User: A phenylalanine sits on one of the target's helices, right beside an isoleucine. What does a binder need to fit that site? The protein is the acetolactate synthase small subunit from Eubacteriales, or possibly one domain of it.

Target: KELKPEKSVYRELIMVKVCATAEQRQGVISVADIFRAKIIDIAPESLMIELTGNQQKIDAFIGLLEGYEILELARTGIAGLGRGTEPVVRLD

Starting minibinder: SERELLRELRRLERAIRELAKAYYALRAMARRAENSGGGDDDDDDDFIEFLEDLLERFRKKFRKIKKEYRKVKKILKEFAREERSQ

Model: That residue is the target's F35. The binder's second helix covers it and I34, while the first runs past the target's E23, Q26 and G27. Every structure and binding effect here is computed, not measured. Each step mutates the incumbent, the best design so far, and mutations always refer to binder residues.

User: Would R11Y with D43W count as an affinity-maturing step?

Model: No, the pair erodes predicted affinity. Beforehand, R11 on the first helix hydrogen-bonds to the target's Q26, and D43 on the second grazes Q56. The variant has no reliable pose. Either bulky ring might fit poorly, but their effects cannot be separated.

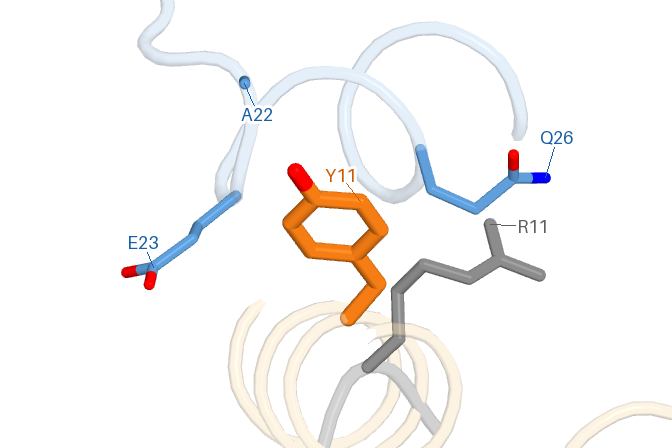
R11Y near the target's A22, E23 and Q26, with the old side chain gray, the new one orange and target residues blue. Dashes in these pictures mark polar contacts in a single prediction; the description keeps to bonds found in a majority of the models.

User: Is F50W a gain-of-affinity mutation?

Model: Yes, predicted affinity improves, making this the incumbent. F50, on the second helix, lies against the target's F35 and K57; tryptophan keeps both and reaches A60. The binder's F47 also gains A60 and its F58 gains V31, although K61 loses S30 and a salt bridge to D33. The larger ring probably covers more nonpolar surface.

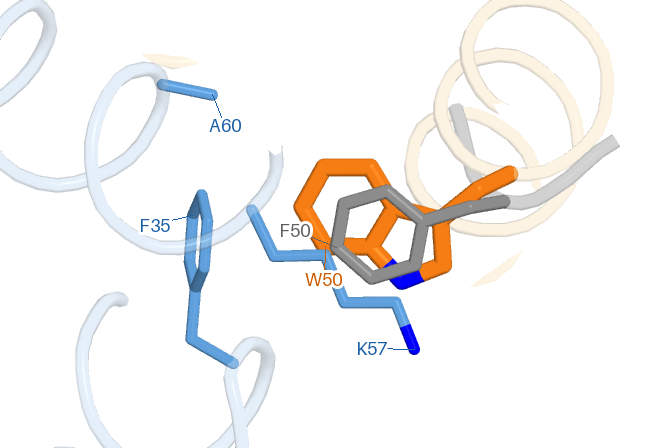
F50W with the target's F35, K57 and A60.

User: Should D44Y, L54R, R57Y and F58K go into the maturation round together?

Model: No, they seem to undermine binding severely in the prediction, and are dropped. In the incumbent, D44 skims the target's Q56, L54 covers I34 and F35, and F58 meets V31 and I34. R57 rests on I34 and R36 and hydrogen-bonds to the I34 backbone. No dependable pose remains. Putting charges on a hydrophobic patch is a plausible cause, though no mutation is isolated.

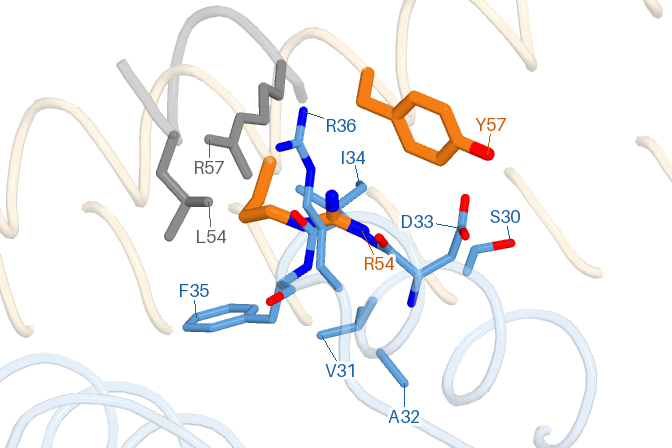
L54R and R57Y laid onto the earlier design's pose, beside target residues S30 through R36.

User: Does D42E make this a weaker binder?

Model: Not weaker, just about equivalent by prediction, so the incumbent stays. Neither acid holds a steady target contact from this second-helix position, and the charge is unchanged.

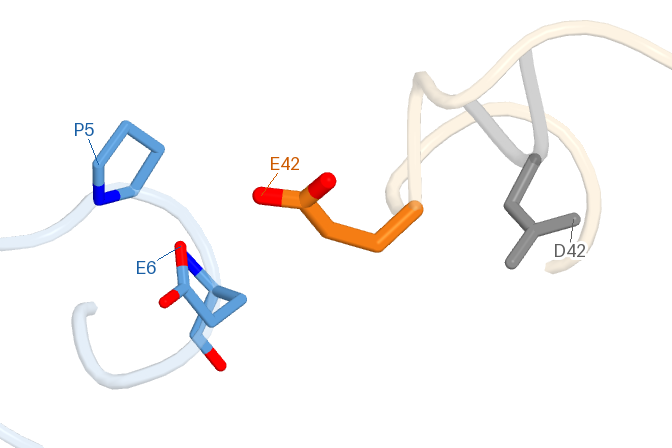
D42E with the target's P5 and E6.

User: Would L19I plus A22T mature affinity?

Model: No, computed affinity falls, and both are left behind. On the first helix, L19 touches the target's S30 and A22 touches L64; afterwards the binder cannot be placed with confidence. Both replacements branch close to the backbone, which may strain the helix or crowd the interface.

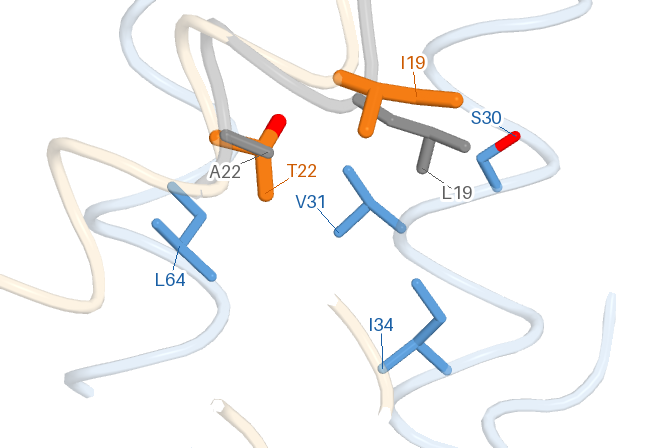
L19I and A22T with the target's S30, V31, I34 and L64.

User: Is there an affinity gain from W50E with R57D?

Model: No, predicted affinity drops sharply, so the incumbent stands. The mutations remove the ring over the target's F35, K57 and A60, and the arginine that bonds to the I34 backbone. Acids might seem to suit the target's K57 and R36, yet no trustworthy pose emerges. Charge pairing apparently cannot replace the lost packing.

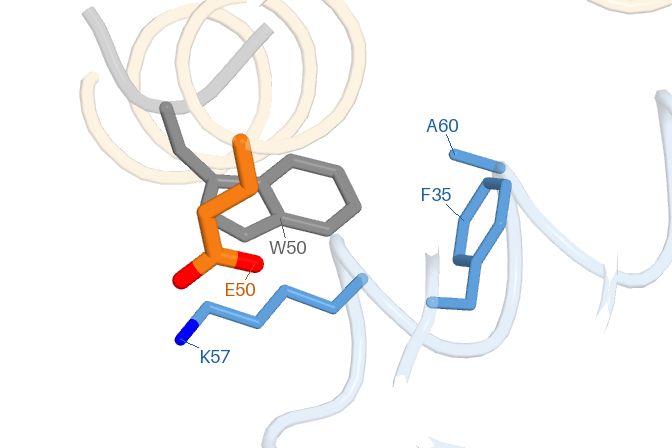
W50E laid onto the earlier design's pose, with the target's F35, K57 and A60.

User: Does E18T belong in the maturation round?

Model: Yes, it seems to boost modelled binding and joins the incumbent. E18, on the first helix, lies over the target's G27 and hydrogen-bonds to Y68. Threonine keeps the G27 contact, without that bond in this model. The binder's A15 gains Q26, while M29 loses L64 and F47 loses A60. A compact, uncharged side chain may sit more easily against glycine.

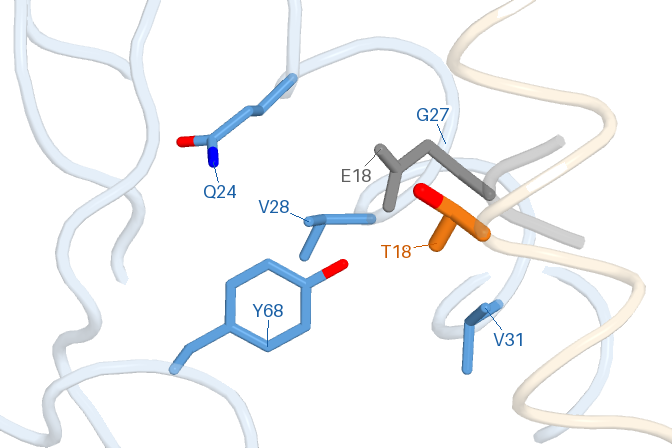
E18T with the target's Q24, G27, V28, V31 and Y68.

User: I wonder whether R11I with D42E weakens binding.

Model: It is predicted to be stronger, in fact, and both carry forward. R11 by now only brushes the target's A22, E23 and Q26, whereas isoleucine settles against E23 and Q26, presumably on their carbon stems. Position 42 still has no steady contact. Since D42E alone is neutral, R11I is the likely contributor.

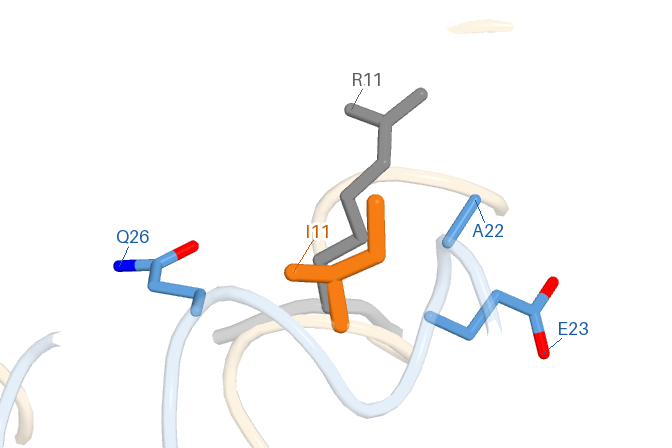
R11I with the target's A22, E23 and Q26.

User: Would A22P with D43E be affinity-maturing?

Model: No, it erodes predicted affinity heavily and is discarded. Position 22 shifts from the target's L64 to V31, and E43 merely grazes P5 as well as Q56. The binder's F47 gains K57, but I11 loses E23 and Q26, and F58 loses V31. Proline may distort the first helix enough to lift I11 away, though it is not tested alone.

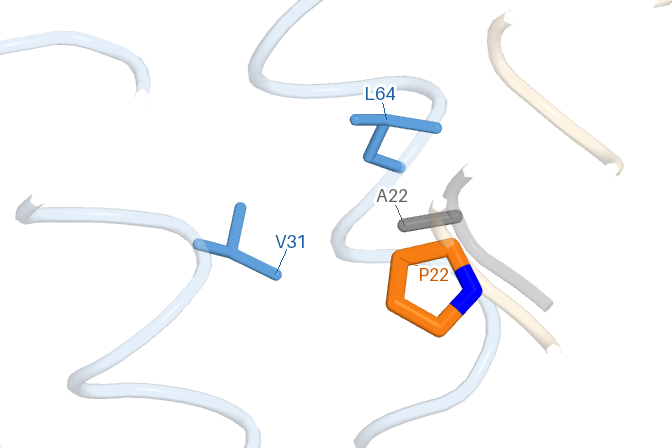
A22P with the target's V31 and L64.

User: Is T18V with R57Y a gain-of-affinity combination?

Model: No, it greatly reduces expected affinity, and neither is kept. In the current incumbent, T18 touches the target's G27 and does hydrogen-bond to Y68; valine lacks the hydroxyl for that. Tyrosine displaces the arginine bonded to the I34 backbone. With no credible pose for the variant, either loss could be responsible.

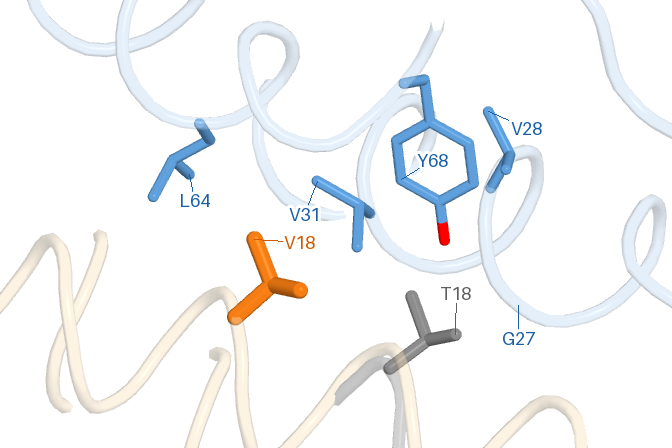
T18V laid onto the earlier design's pose, with the target's G27, V28, V31, L64 and Y68.

User: Should S85G go into the round?

Model: It is optional, as predicted binding seems unaffected, and the incumbent keeps serine. At this far end of the second helix, neither residue engages the target steadily.

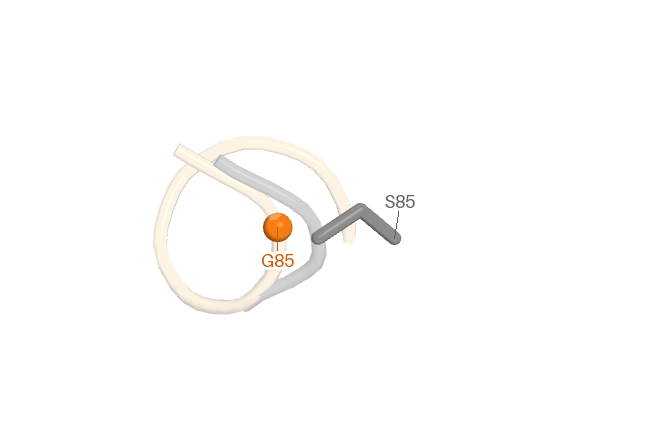
S85G, with no target residue close enough to draw.

User: Does E8R weaken the binder?

Model: Not weaker, just comparable in the prediction, and it is not adopted. This first-helix position has no lasting target contact with either charge, which probably explains the indifference.

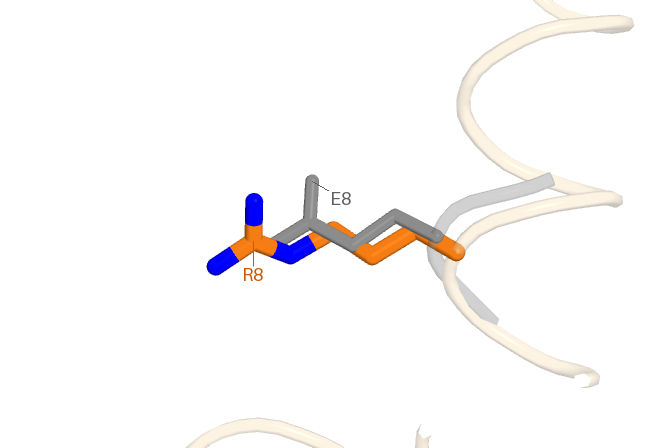
E8R, with no target residue near enough to show.

User: Would L12E and F47L mature affinity?

Model: No, predicted affinity suffers badly, so the incumbent remains. L12 only skims the target's Q26, while F47 on the second helix leans on Q56. The variant finds no convincing pose. Losing the ring may remove useful packing, or the new charge may unsettle the binder's own helices.

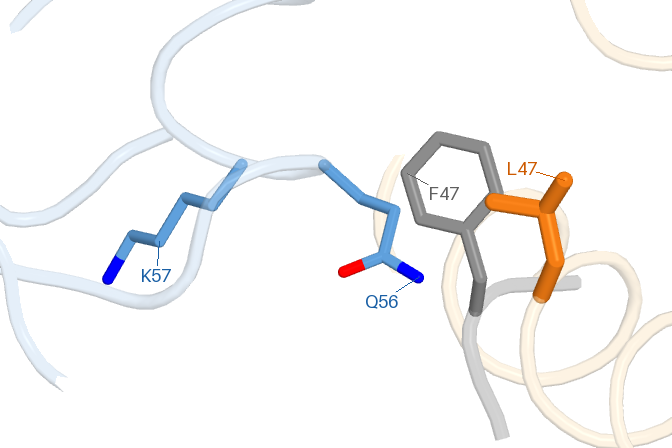
F47L with the target's Q56 and K57.

User: Does L54I gain affinity?

Model: No, computed affinity is essentially unchanged, and leucine stays. Both side chains rest on the target's I34 and F35, suggesting that this patch accepts either shape of a similarly sized hydrophobic group.

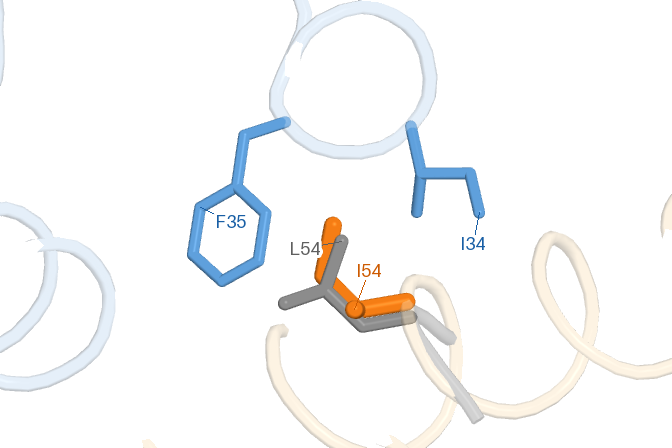
L54I with the target's I34 and F35.

User: Is K67A one to include?

Model: Optional again: modelled binding seems unaffected, and the incumbent is unchanged. Neither lysine nor alanine makes a consistent target contact from this part of the second helix.

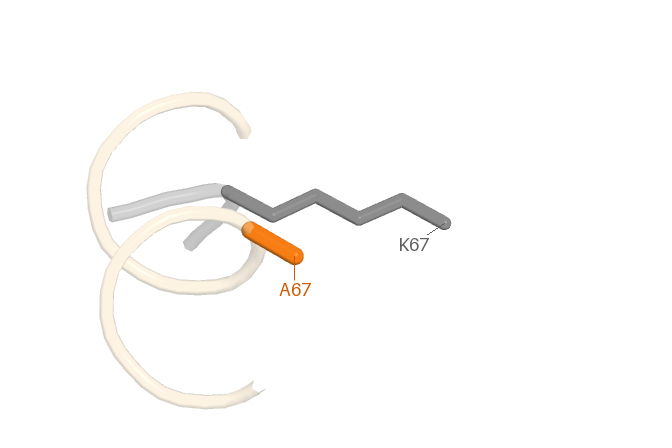
K67A, with no target residue within drawing range.

User: Might R14S with A30H make a weaker binder?

Model: Not weaker but stronger, by prediction, and this becomes the incumbent. R14, on the first helix, packs against the target's E23 and forms a salt bridge with it; serine instead hydrogen-bonds to the E23 backbone. Position 30 has no steady contact before or after, and the binder's F47 gains K57. A short backbone bond may suit this spot better than a flexible charge pair, but H30 could also contribute.

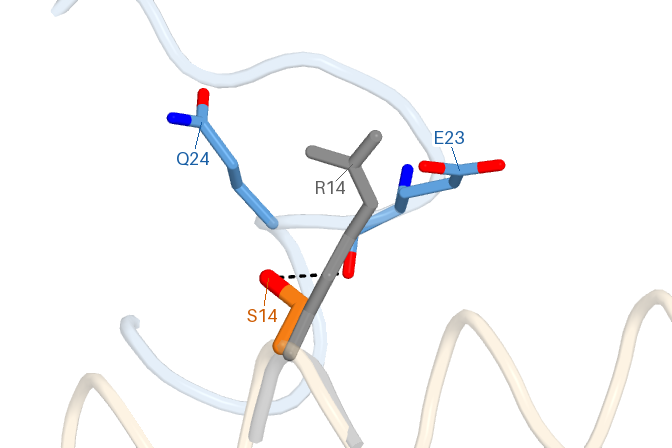
R14S with the target's E23 and Q24.

User: Would L26V, L54I, K60P and I75A together be affinity-maturing?

Model: Yes, they mature predicted affinity, and all carry forward. V26 on the first helix retains the target's F35 and L64, I54 retains I34 and F35, and positions 60 and 75 remain without steady contacts. The binder's A22 gains V31, R57 bonds to the D33 backbone and K61 meets D33, while F58 loses V31. The helices may seat differently, but the contacts do not reveal which mutation matters; L54I alone is neutral.

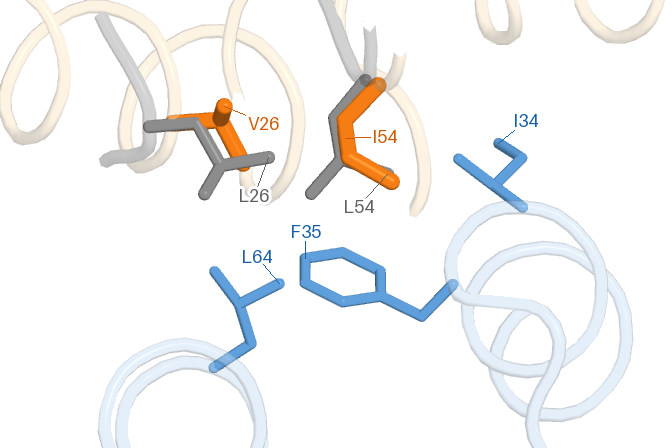
L26V and L54I with the target's I34, F35 and L64.

User: Is E13A with K73L a gain in affinity?

Model: No, predicted affinity stays about level, and the incumbent holds. These positions, one on each helix, make no steady target contact with or without their charges.

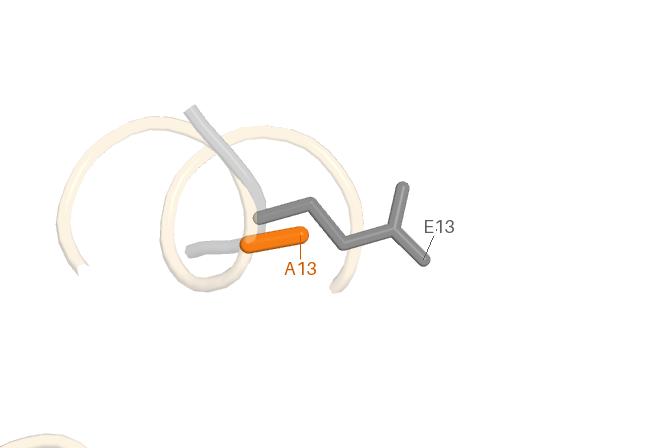
E13A, with no target residue close enough to appear.

User: Which design comes out best overall?

Model: The one carrying R11I, R14S, E18T, L26V, A30H, D42E, F50W, L54I, K60P and I75A. It is predicted to bind far better than the start, with a confidently modelled interface.

Final design: SERELLRELRILESAIRTLAKAYYAVRAMHRRAENSGGGDDEDDDDFIEWLEDILERFRPKFRKIKKEYRKVKKALKEFAREERSQ

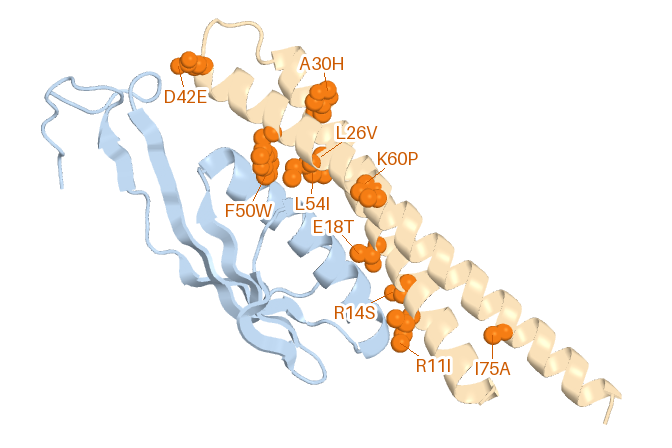
The whole final complex, with the target pale blue, the binder pale orange and side chains that differ from the start as orange spheres.

User: So what does this target want from a binder?

Model: The predictions favor hydrophobic cover around the target's I34, F35, A60 and L64. The binder supplies it with tryptophan at 50, leucine or isoleucine at 54, and F47, F58, V26 and M29. Along the first helix, they favor compact side chains: I11 against the target's E23 and Q26, S14 at the E23 backbone, T18 against G27 and Y68, and A22 against V31 and L64.

Polar contacts line the edges. The binder's R57 bonds to the backbone of D33 and I34 despite the like charge of R36 nearby. Its R10, D46 and K61 form salt bridges with the target's E23, K57 and D33, respectively.

The predictions disfavor charges at binder positions 50, 54 and 58, replacing R57 or F47, and proline or threonine at 22, though each warning comes from combined mutations. Changes away from the interface, tried on their own, make little predicted difference.